The target is a PadR family transcriptional regulator from Noviherbaspirillum sp., possibly just one domain of it. The site spans a helical face, neighbouring strands and a loop.

Target sequence: MALSHAILVSLLEQPMTGYDLAKQFDISIGHFWRATHQQIYQELARLDAQGSIRPTVVEQQARPNRILYSVTEAGRRHLLDWAVVPSAPGQIKEDLLVKCCALGVVPREALHAQIVERRNAHRAKLDLFLKIKERVFPDPDRLHDAALGRYLSLAAGIVYERGWVKWCDESLKLLAP

The starting design is a 77-residue minibinder: MAEKLIRIFRENIDIVEHPEMFVFDSFMPAKVYAREGKLSKEEAEKVIDDIFEYGNISEESLGLSLELKEAVLREAQ

In silico complex, binder last:
């Protein structure tokens, strides 16, 4: 469900190809909703079958056809009906935290190593998000609604990744010999 | 129409940057044209067969490719 709404949100901004959507999920919406390319194309097929999007074939000479997806009026209505209903906070499902609870059974060195690797992953993503923020949103106080919405999503991602890095650093201090 | 779609697929499948996405994309023109009455069931089947023959579809991609095949055939009826 959330993947379908994320696709509809992207297509409301402008019609896109499946390739454009996949790239956008790699860069922006993927901060809060991961999707494989296959999941994106599967959802596009489902949304078309429901009448929520409309594919248009754009024929090109000597090049593959472009398939441009746009949101229908029905798709716009379904997105809006969903968007105005409150959502509960997501549930945390994190294997690393379960391993932390097993510390008396799991060797400290193994847990320490996993947290170091986790910190590196979160640090890398935080650095990427900060670069995107600087490049795309240098003046967040002047954003129109569509751009403000994308900025709020990125800002939440930054807070999330920064919090993980902080937790990793503090945990490694507690696990030190 | 079918011949044009088949030619486009064969000419591009070995040179596109993302063959998996190109395979998934290639079902959609057949679906749209069938919906519009521009592609008969037999023509749609020829296009689909060509995609499966030349698309080098991995086991990972097979499930969605079969779903997309069924979606095309539903429109051609």
């Amino acid at each position: 469900m959330a993947l379908s709404h994320a696709i509809l949100v992207s297509l409301l901004e402008q019609p896109m190809t499946g390739y454009d959507l996949a790239k956008q999920f790699d860069i922006s919406i993927g901060h809060f909703w991961r999707a494989t390319h296959q999941q994106i194309y599967q959802e596009l097929a489902r949304l078309d079958a429901q009448g929520s999007i409309r594919p248009t074939v754009v024929e090109q000479q000597a090049r593959p056809n472009r398939i441009l997806y746009s949101v229908t009026e029905a798709g716009r209505r379904h997105l809006l009906d969903w968007a105005v209903v409150p959502s509960a906070p997501g549930q945390i499902k994190e294997d690393l935290l379960v391993k932390c609870c097993a510390l008396g059974v799991v060797p400290r060195e193994a847990l320490h190593a996993q947290i170091v690797e986790r910190r590196n992953a979160h640090r890398a993503k935080l650095d990427l998000f900060l670069k995107i923020k600087e490049r795309v949103f240098p003046d967040p106080d002047r954003l129109h609604d569509a751009a403000l919405g994308r900025y709020l999503s990125l800002a939440a991602g930054i807070v999330y990744e920064r919090g993980w890095v902080k937790w990793c650093d503090e945990s490694l201090k507690l696990l030190a010999p | 129409m079918a011949e044009k779609l088949i030619r486009i697929f064969r000419e591009n499948i070995d040179i596109v940057e993302h063959p998996e996405m190109f395979v998934f994309d290639s079902f959609m023109p057949a679906k749209v044209y069938a919906r519009e009455g521009k592609l008969s069931k037999e023509e749609a089947e020829k296009v689909i067969d060509d995609i499966f023959e030349y698309g080098n579809i991995s086991e990972e991609s097979l499930g969605l490719s079969l779903e997309l095949k069924e979606a095309v055939l539903r429109e051609a009826q």

The target's helices contribute Y19, H37, Q38, Y41, Q42, A45 and D48, its strands P55, V57, I67 and Y69, and its loop E59, P64 and N65. All structures and outcomes here come from comparing computed predictions, and none is measured.

If K4R/S61Y were the only difference from the starting design, our first baseline, would binding remain the same? No, it is predicted to decrease. In binder helix 1, R4 keeps lysine's salt bridge with target E59. In helix 4, Y61 trades serine's hydrogen bond to target Q38 for packing. Binder E20 also loses its bond to target Q38, and binder L64 leaves target Y41. Neither edit can be blamed alone, and both are dropped.

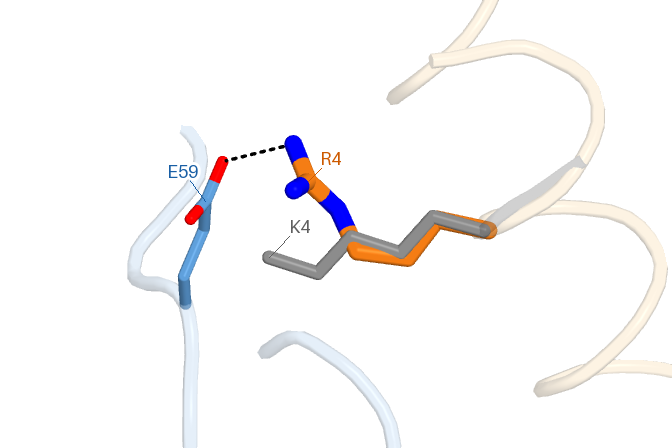
K4R is shown near target E59, with the old side chain gray, the new one orange and target residues blue. Each close-up shows one of several predicted models, with close polar atoms joined by dashes; a bond that most other predictions lack is treated as absent in the text.

Is the F22P variant worth pursuing for binding? No, it is expected to bind worse. F22 in helix 2 rests against target P64, while proline finds no lasting partner. Binder I8, E20 and M21 also lose contacts, perhaps because proline, lacking a backbone amide hydrogen, disturbs the helix.

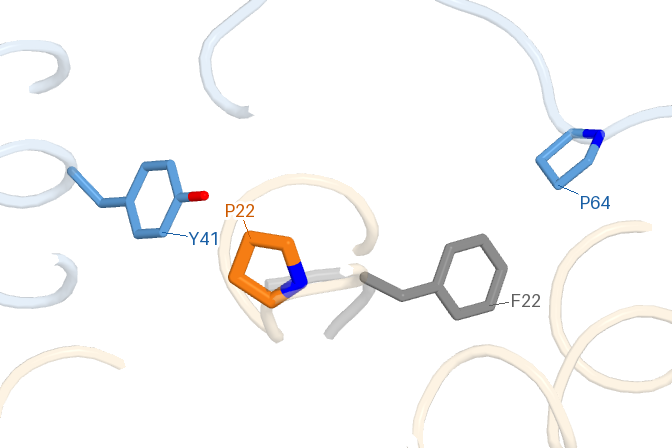
F22P is shown with target Y41 and P64.

Is the I8V variant worse at binding than the baseline? Yes, it is modelled as worse. Both side chains reach from helix 1 to target P64, so the contacts leave the difference unexplained. Valine, one carbon smaller, may cover the proline ring less fully.

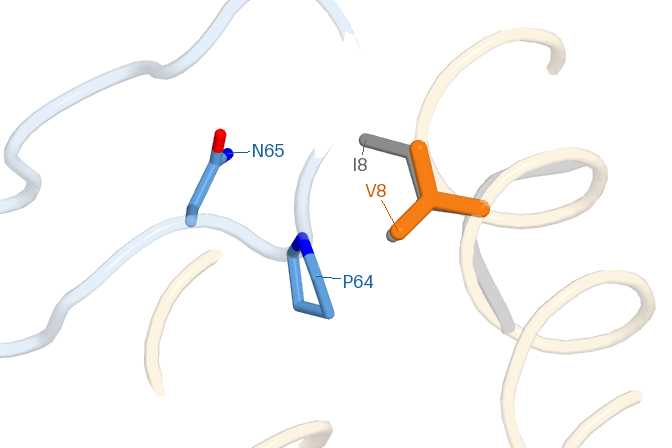
I8V is shown with target P64 and N65.

Is the effect of I8R/M28P on affinity positive, negative, or null? Strongly negative, by prediction. In the baseline, I8 meets target P64, and M28 in helix 2 lies against target P55, I67 and Y69. The variant cannot be placed reliably on the target. A charge at a nonpolar contact or a proline within a helix could each be responsible.

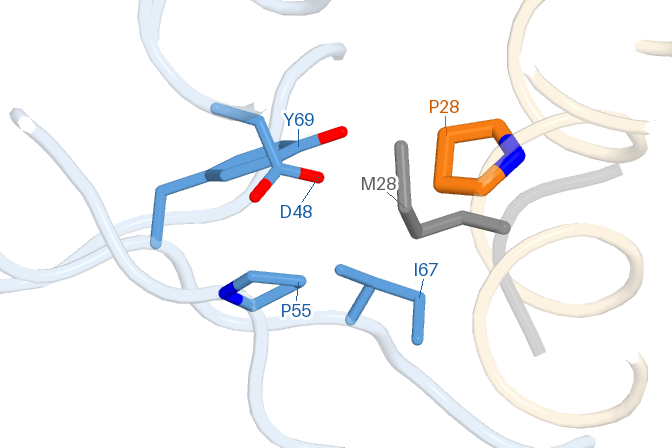
M28P is shown with target D48, P55, I67 and Y69.

With I8Y as the only edit, would binding remain the same? No, predicted binding falls sharply. Tyrosine still reaches target P64, but binder N12 and F22 lose that residue, and binder P29 loses target V57. The large ring may crowd its neighbours, suggesting that this position suits isoleucine's intermediate size.

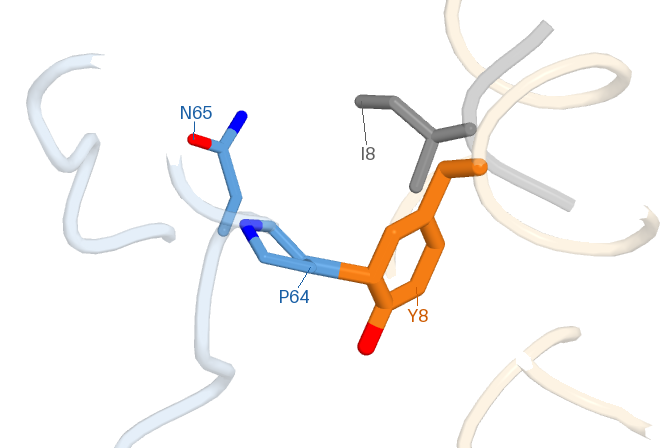
I8Y is shown with target P64 and N65.

Is P29R/L64Q worth pursuing for binding? No, its computed binding is weaker. In helix 2, R29 keeps proline's contact with target I67, gives up V57 and hydrogen-bonds to the backbone of N65. In helix 4, L64 covers target Q38, Y41 and Q42, but the polar Q64 retains only Q42. Binder M21, F24 and D25 also lose contacts. Poorer packing on the helical face is plausible, though neither edit is isolated.

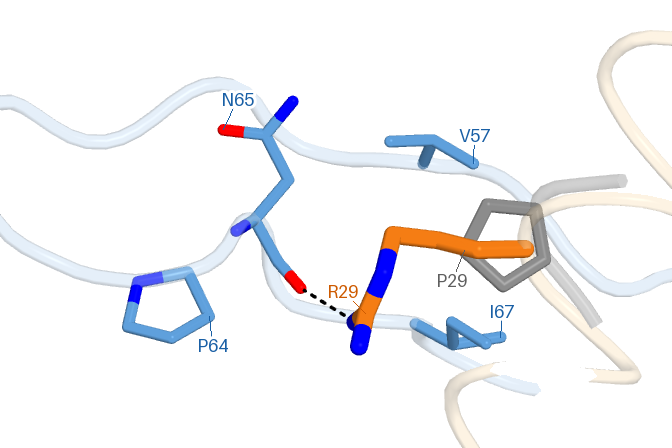
P29R is shown with target V57, P64, N65 and I67.

Is K46E worse at binding than the baseline? Yes, it is predicted to be worse. Neither residue at this helix 3 position holds a target contact, yet binder L64 loses target Y41. The charge reversal may act indirectly, through the binder's own fold.

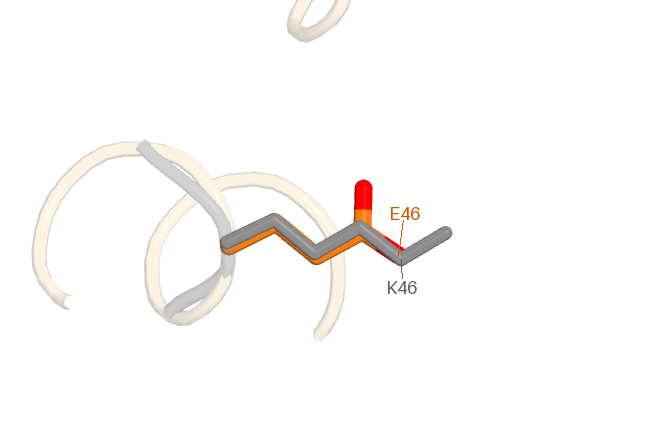
K46E is shown with no target residue close enough to draw.

Is the effect of L68E on affinity positive, negative, or null? The modelled effect is negative and large. Both side chains in helix 4 only graze target A45. However, binder E20 and F24 lose target Q38, and binder D25 loses its hydrogen bond to target Y41. Leucine may support the packing between the binder's helices in a way a charged residue cannot.

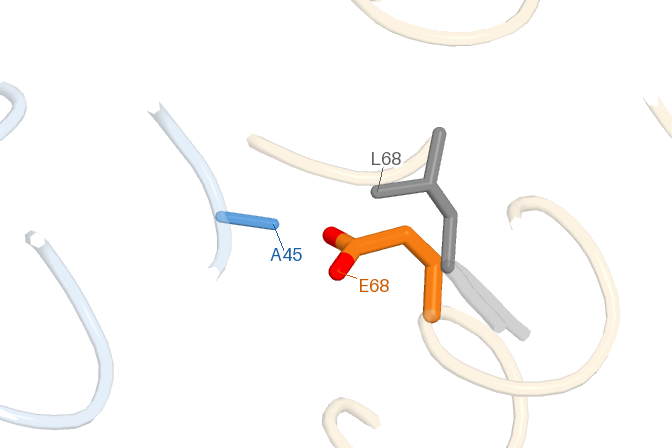
L68E is shown with target A45.

If P29E were the only difference from the baseline, would binding remain the same? No, it is predicted to increase. Glutamate keeps the contacts with target V57 and I67 and adds packing and a hydrogen bond to N65. Binder Y33 also bonds to target N65, while binder E20 loses its bond to target Q38. The gain may reflect the carboxylate pairing with asparagine's amide, the removal of proline from helix 2, or both. P29E joins the baseline.

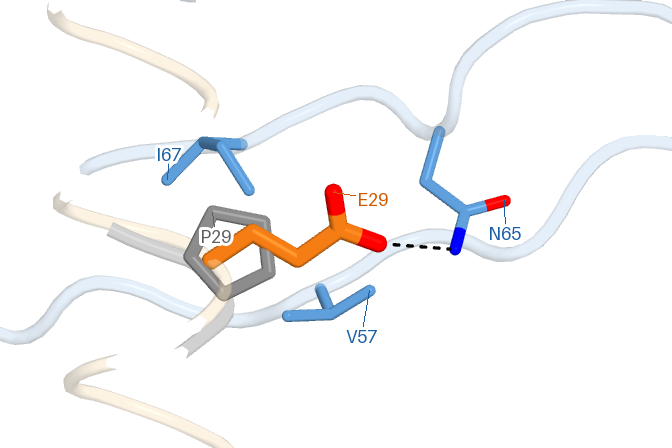
P29E is shown with target V57, N65 and I67.

Is E20G worth pursuing? Not for binding, which is computed as roughly unchanged. E20 in helix 2 only brushes target H37, and glycine only brushes target Y41. Binder H18 and E60 gain contacts, while binder R35 loses its salt bridge with target D48. The glutamate seems dispensable, but the baseline keeps it.

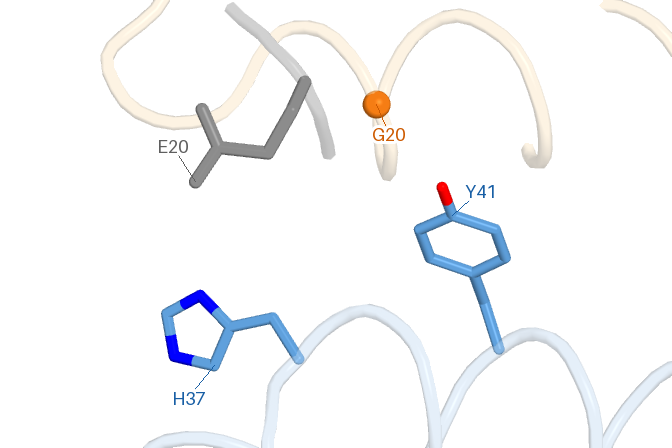
E20G is shown with target H37 and Y41.

Is F22W/F24V worse at binding than the baseline? Yes, far worse in the prediction. In helix 2, the bulkier W22 hardly meets target P64, while the smaller V24 still contacts target Y41. Binder D25 and M28 gain contacts, but R35 loses its salt bridge to target D48 and E60 its backbone hydrogen bond to target Q38. Either size change could spoil the fit.

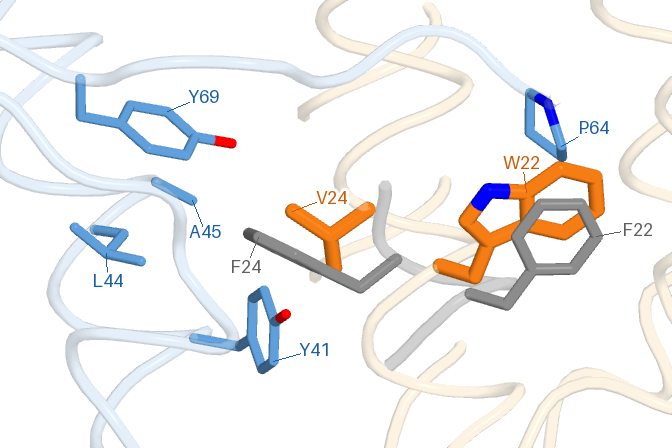
F22W/F24V is shown with target Y41, L44, A45, P64 and Y69.

Is the effect of D25S/Y33K on affinity positive, negative, or null? About null, as modelled. In helix 2, S25 hydrogen-bonds to target Y41, which aspartate only skims in this baseline. K33 exchanges tyrosine's contacts with target V57 and N65 for a salt bridge with target E59, though binder E29 now lies near that same negative charge. Gains and losses may cancel, and the baseline stays.

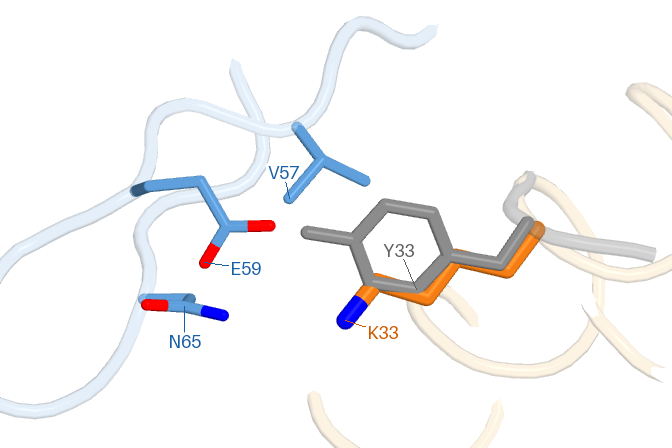
Y33K is shown with target V57, E59 and N65.

Would binding remain the same with H18D alone? Yes, it is expected to stay about level. This binder loop residue gives up packing against target Y19 for a glancing contact with target H37. The histidine ring appears to add little, and the edit is not kept.

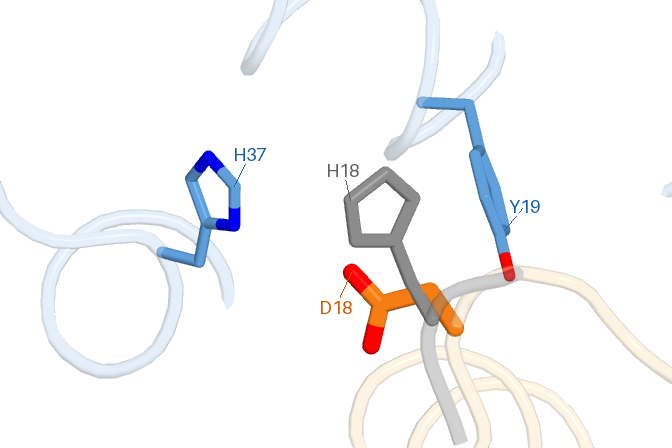
H18D is shown with target Y19 and H37.

Is D14N/F24Y worth pursuing for binding? Yes, it is predicted to bind better. Binder loop position 14 loses a negative charge but has no stable target contact before or after. Y24 lies against target Y41 as phenylalanine does, keeping an aromatic pairing while adding a hydroxyl. These contacts do not explain the gain or show which edit supplies it. Both join P29E in the baseline.

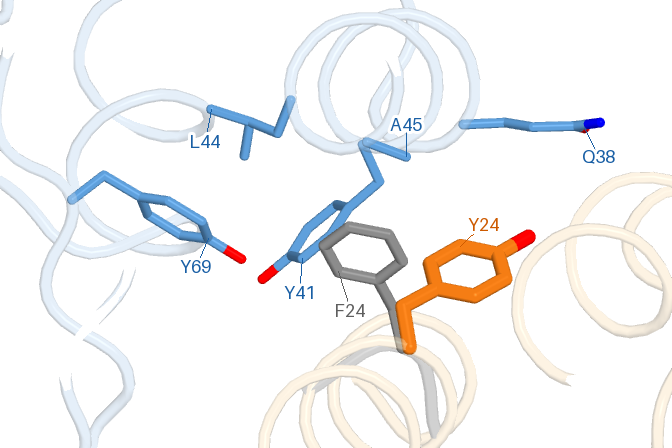
F24Y is shown with target Q38, Y41, L44, A45 and Y69.

Is M28G worse at binding than the baseline? No, their predicted binding is comparable. Methionine covers target P55, I67 and Y69, whereas glycine scarcely reaches I67, and binder E29 loses its packing there too. The contacts do not explain why this costs so little. The baseline retains M28.

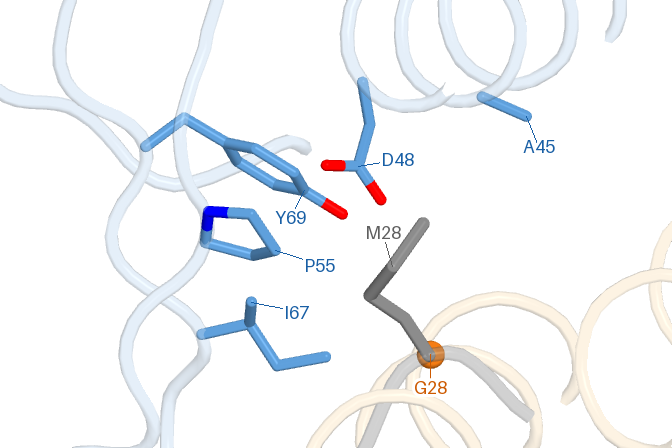
M28G is shown with target A45, D48, P55, I67 and Y69.

Is the effect of E29S/R35H on affinity positive, negative, or null? The computed effect is about null. S29 only skims target V57, N65 and I67, and H35 in helix 2 loses the salt bridge with target D48. Binder I8 and M28 lose some packing, but K4 and Y33 gain contacts with target E59, and Y24 hydrogen-bonds to target Q38. These may compensate, or simply avoiding proline at position 29 may matter most. Neither edit is kept.

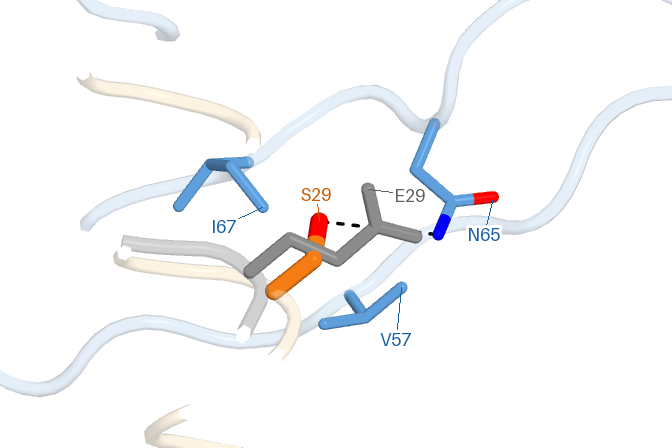
E29S is shown with target V57, N65 and I67.

If E67M were the only difference from the baseline, would binding remain the same? Yes, approximately, according to the prediction. Methionine in helix 4 settles against target Q42, which glutamate only grazes in this baseline. Nonpolar packing against this polar residue seems to offer little, and the edit is left out.

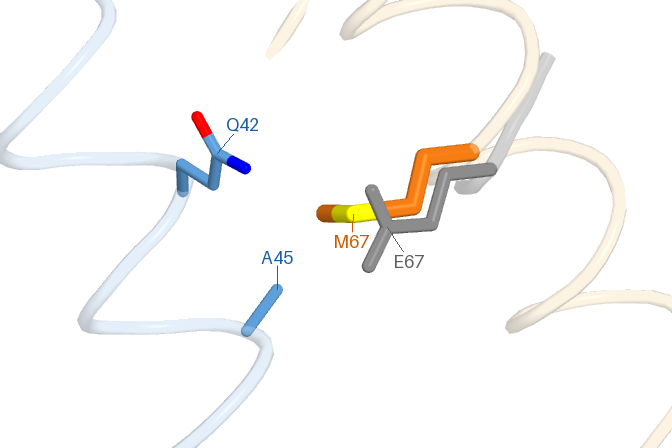
E67M is shown with target Q42 and A45.

The best design overall carries D14N/F24Y/P29E. It has a confidently modelled interface and is predicted to bind far better than the start.

Final sequence: MAEKLIRIFRENINIVEHPEMFVYDSFMEAKVYAREGKLSKEEAEKVIDDIFEYGNISEESLGLSLELKEAVLREAQ

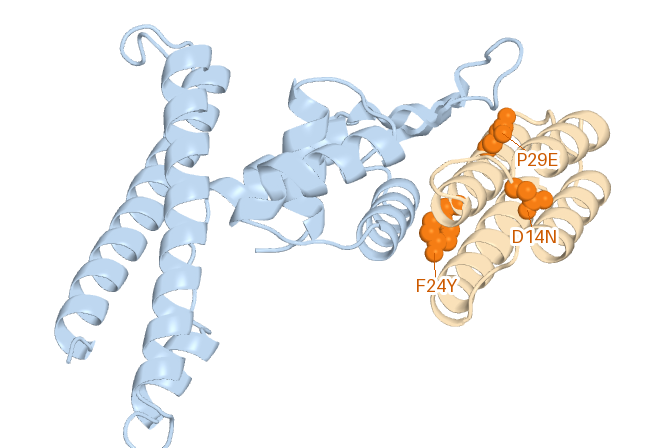
The final complex is shown with the target pale blue, the binder pale orange and the side chains that differ from the start as orange spheres.

Against this target, the predictions favor an interface carried by binder helix 2 and flanked by helices 1 and 4. Around target P64, they favor isoleucine at binder position 8 and phenylalanine at 22. Around target Y41, the best design places nonpolar M21 and L64, hydrogen-bonding D25 and aromatic Y24, whose benefit is seen only together with N14. Near target N65, glutamate is favored over proline at binder position 29, although serine is tolerated alongside R35H. Binder V32 and Y33 cover the target's strand at V57, and K31 and R35 offer positive charges to target D48.

Binder positions 18, 20, 28 and 67 each accept a substitution with little predicted change, as do 25, 33 and 35 within paired edits. The predictions disfavor introducing proline into helix 2, shrinking or enlarging I8, combining F22W with F24V, and placing glutamate at binder positions 46 or 68, even though those two make little or no contact with the target.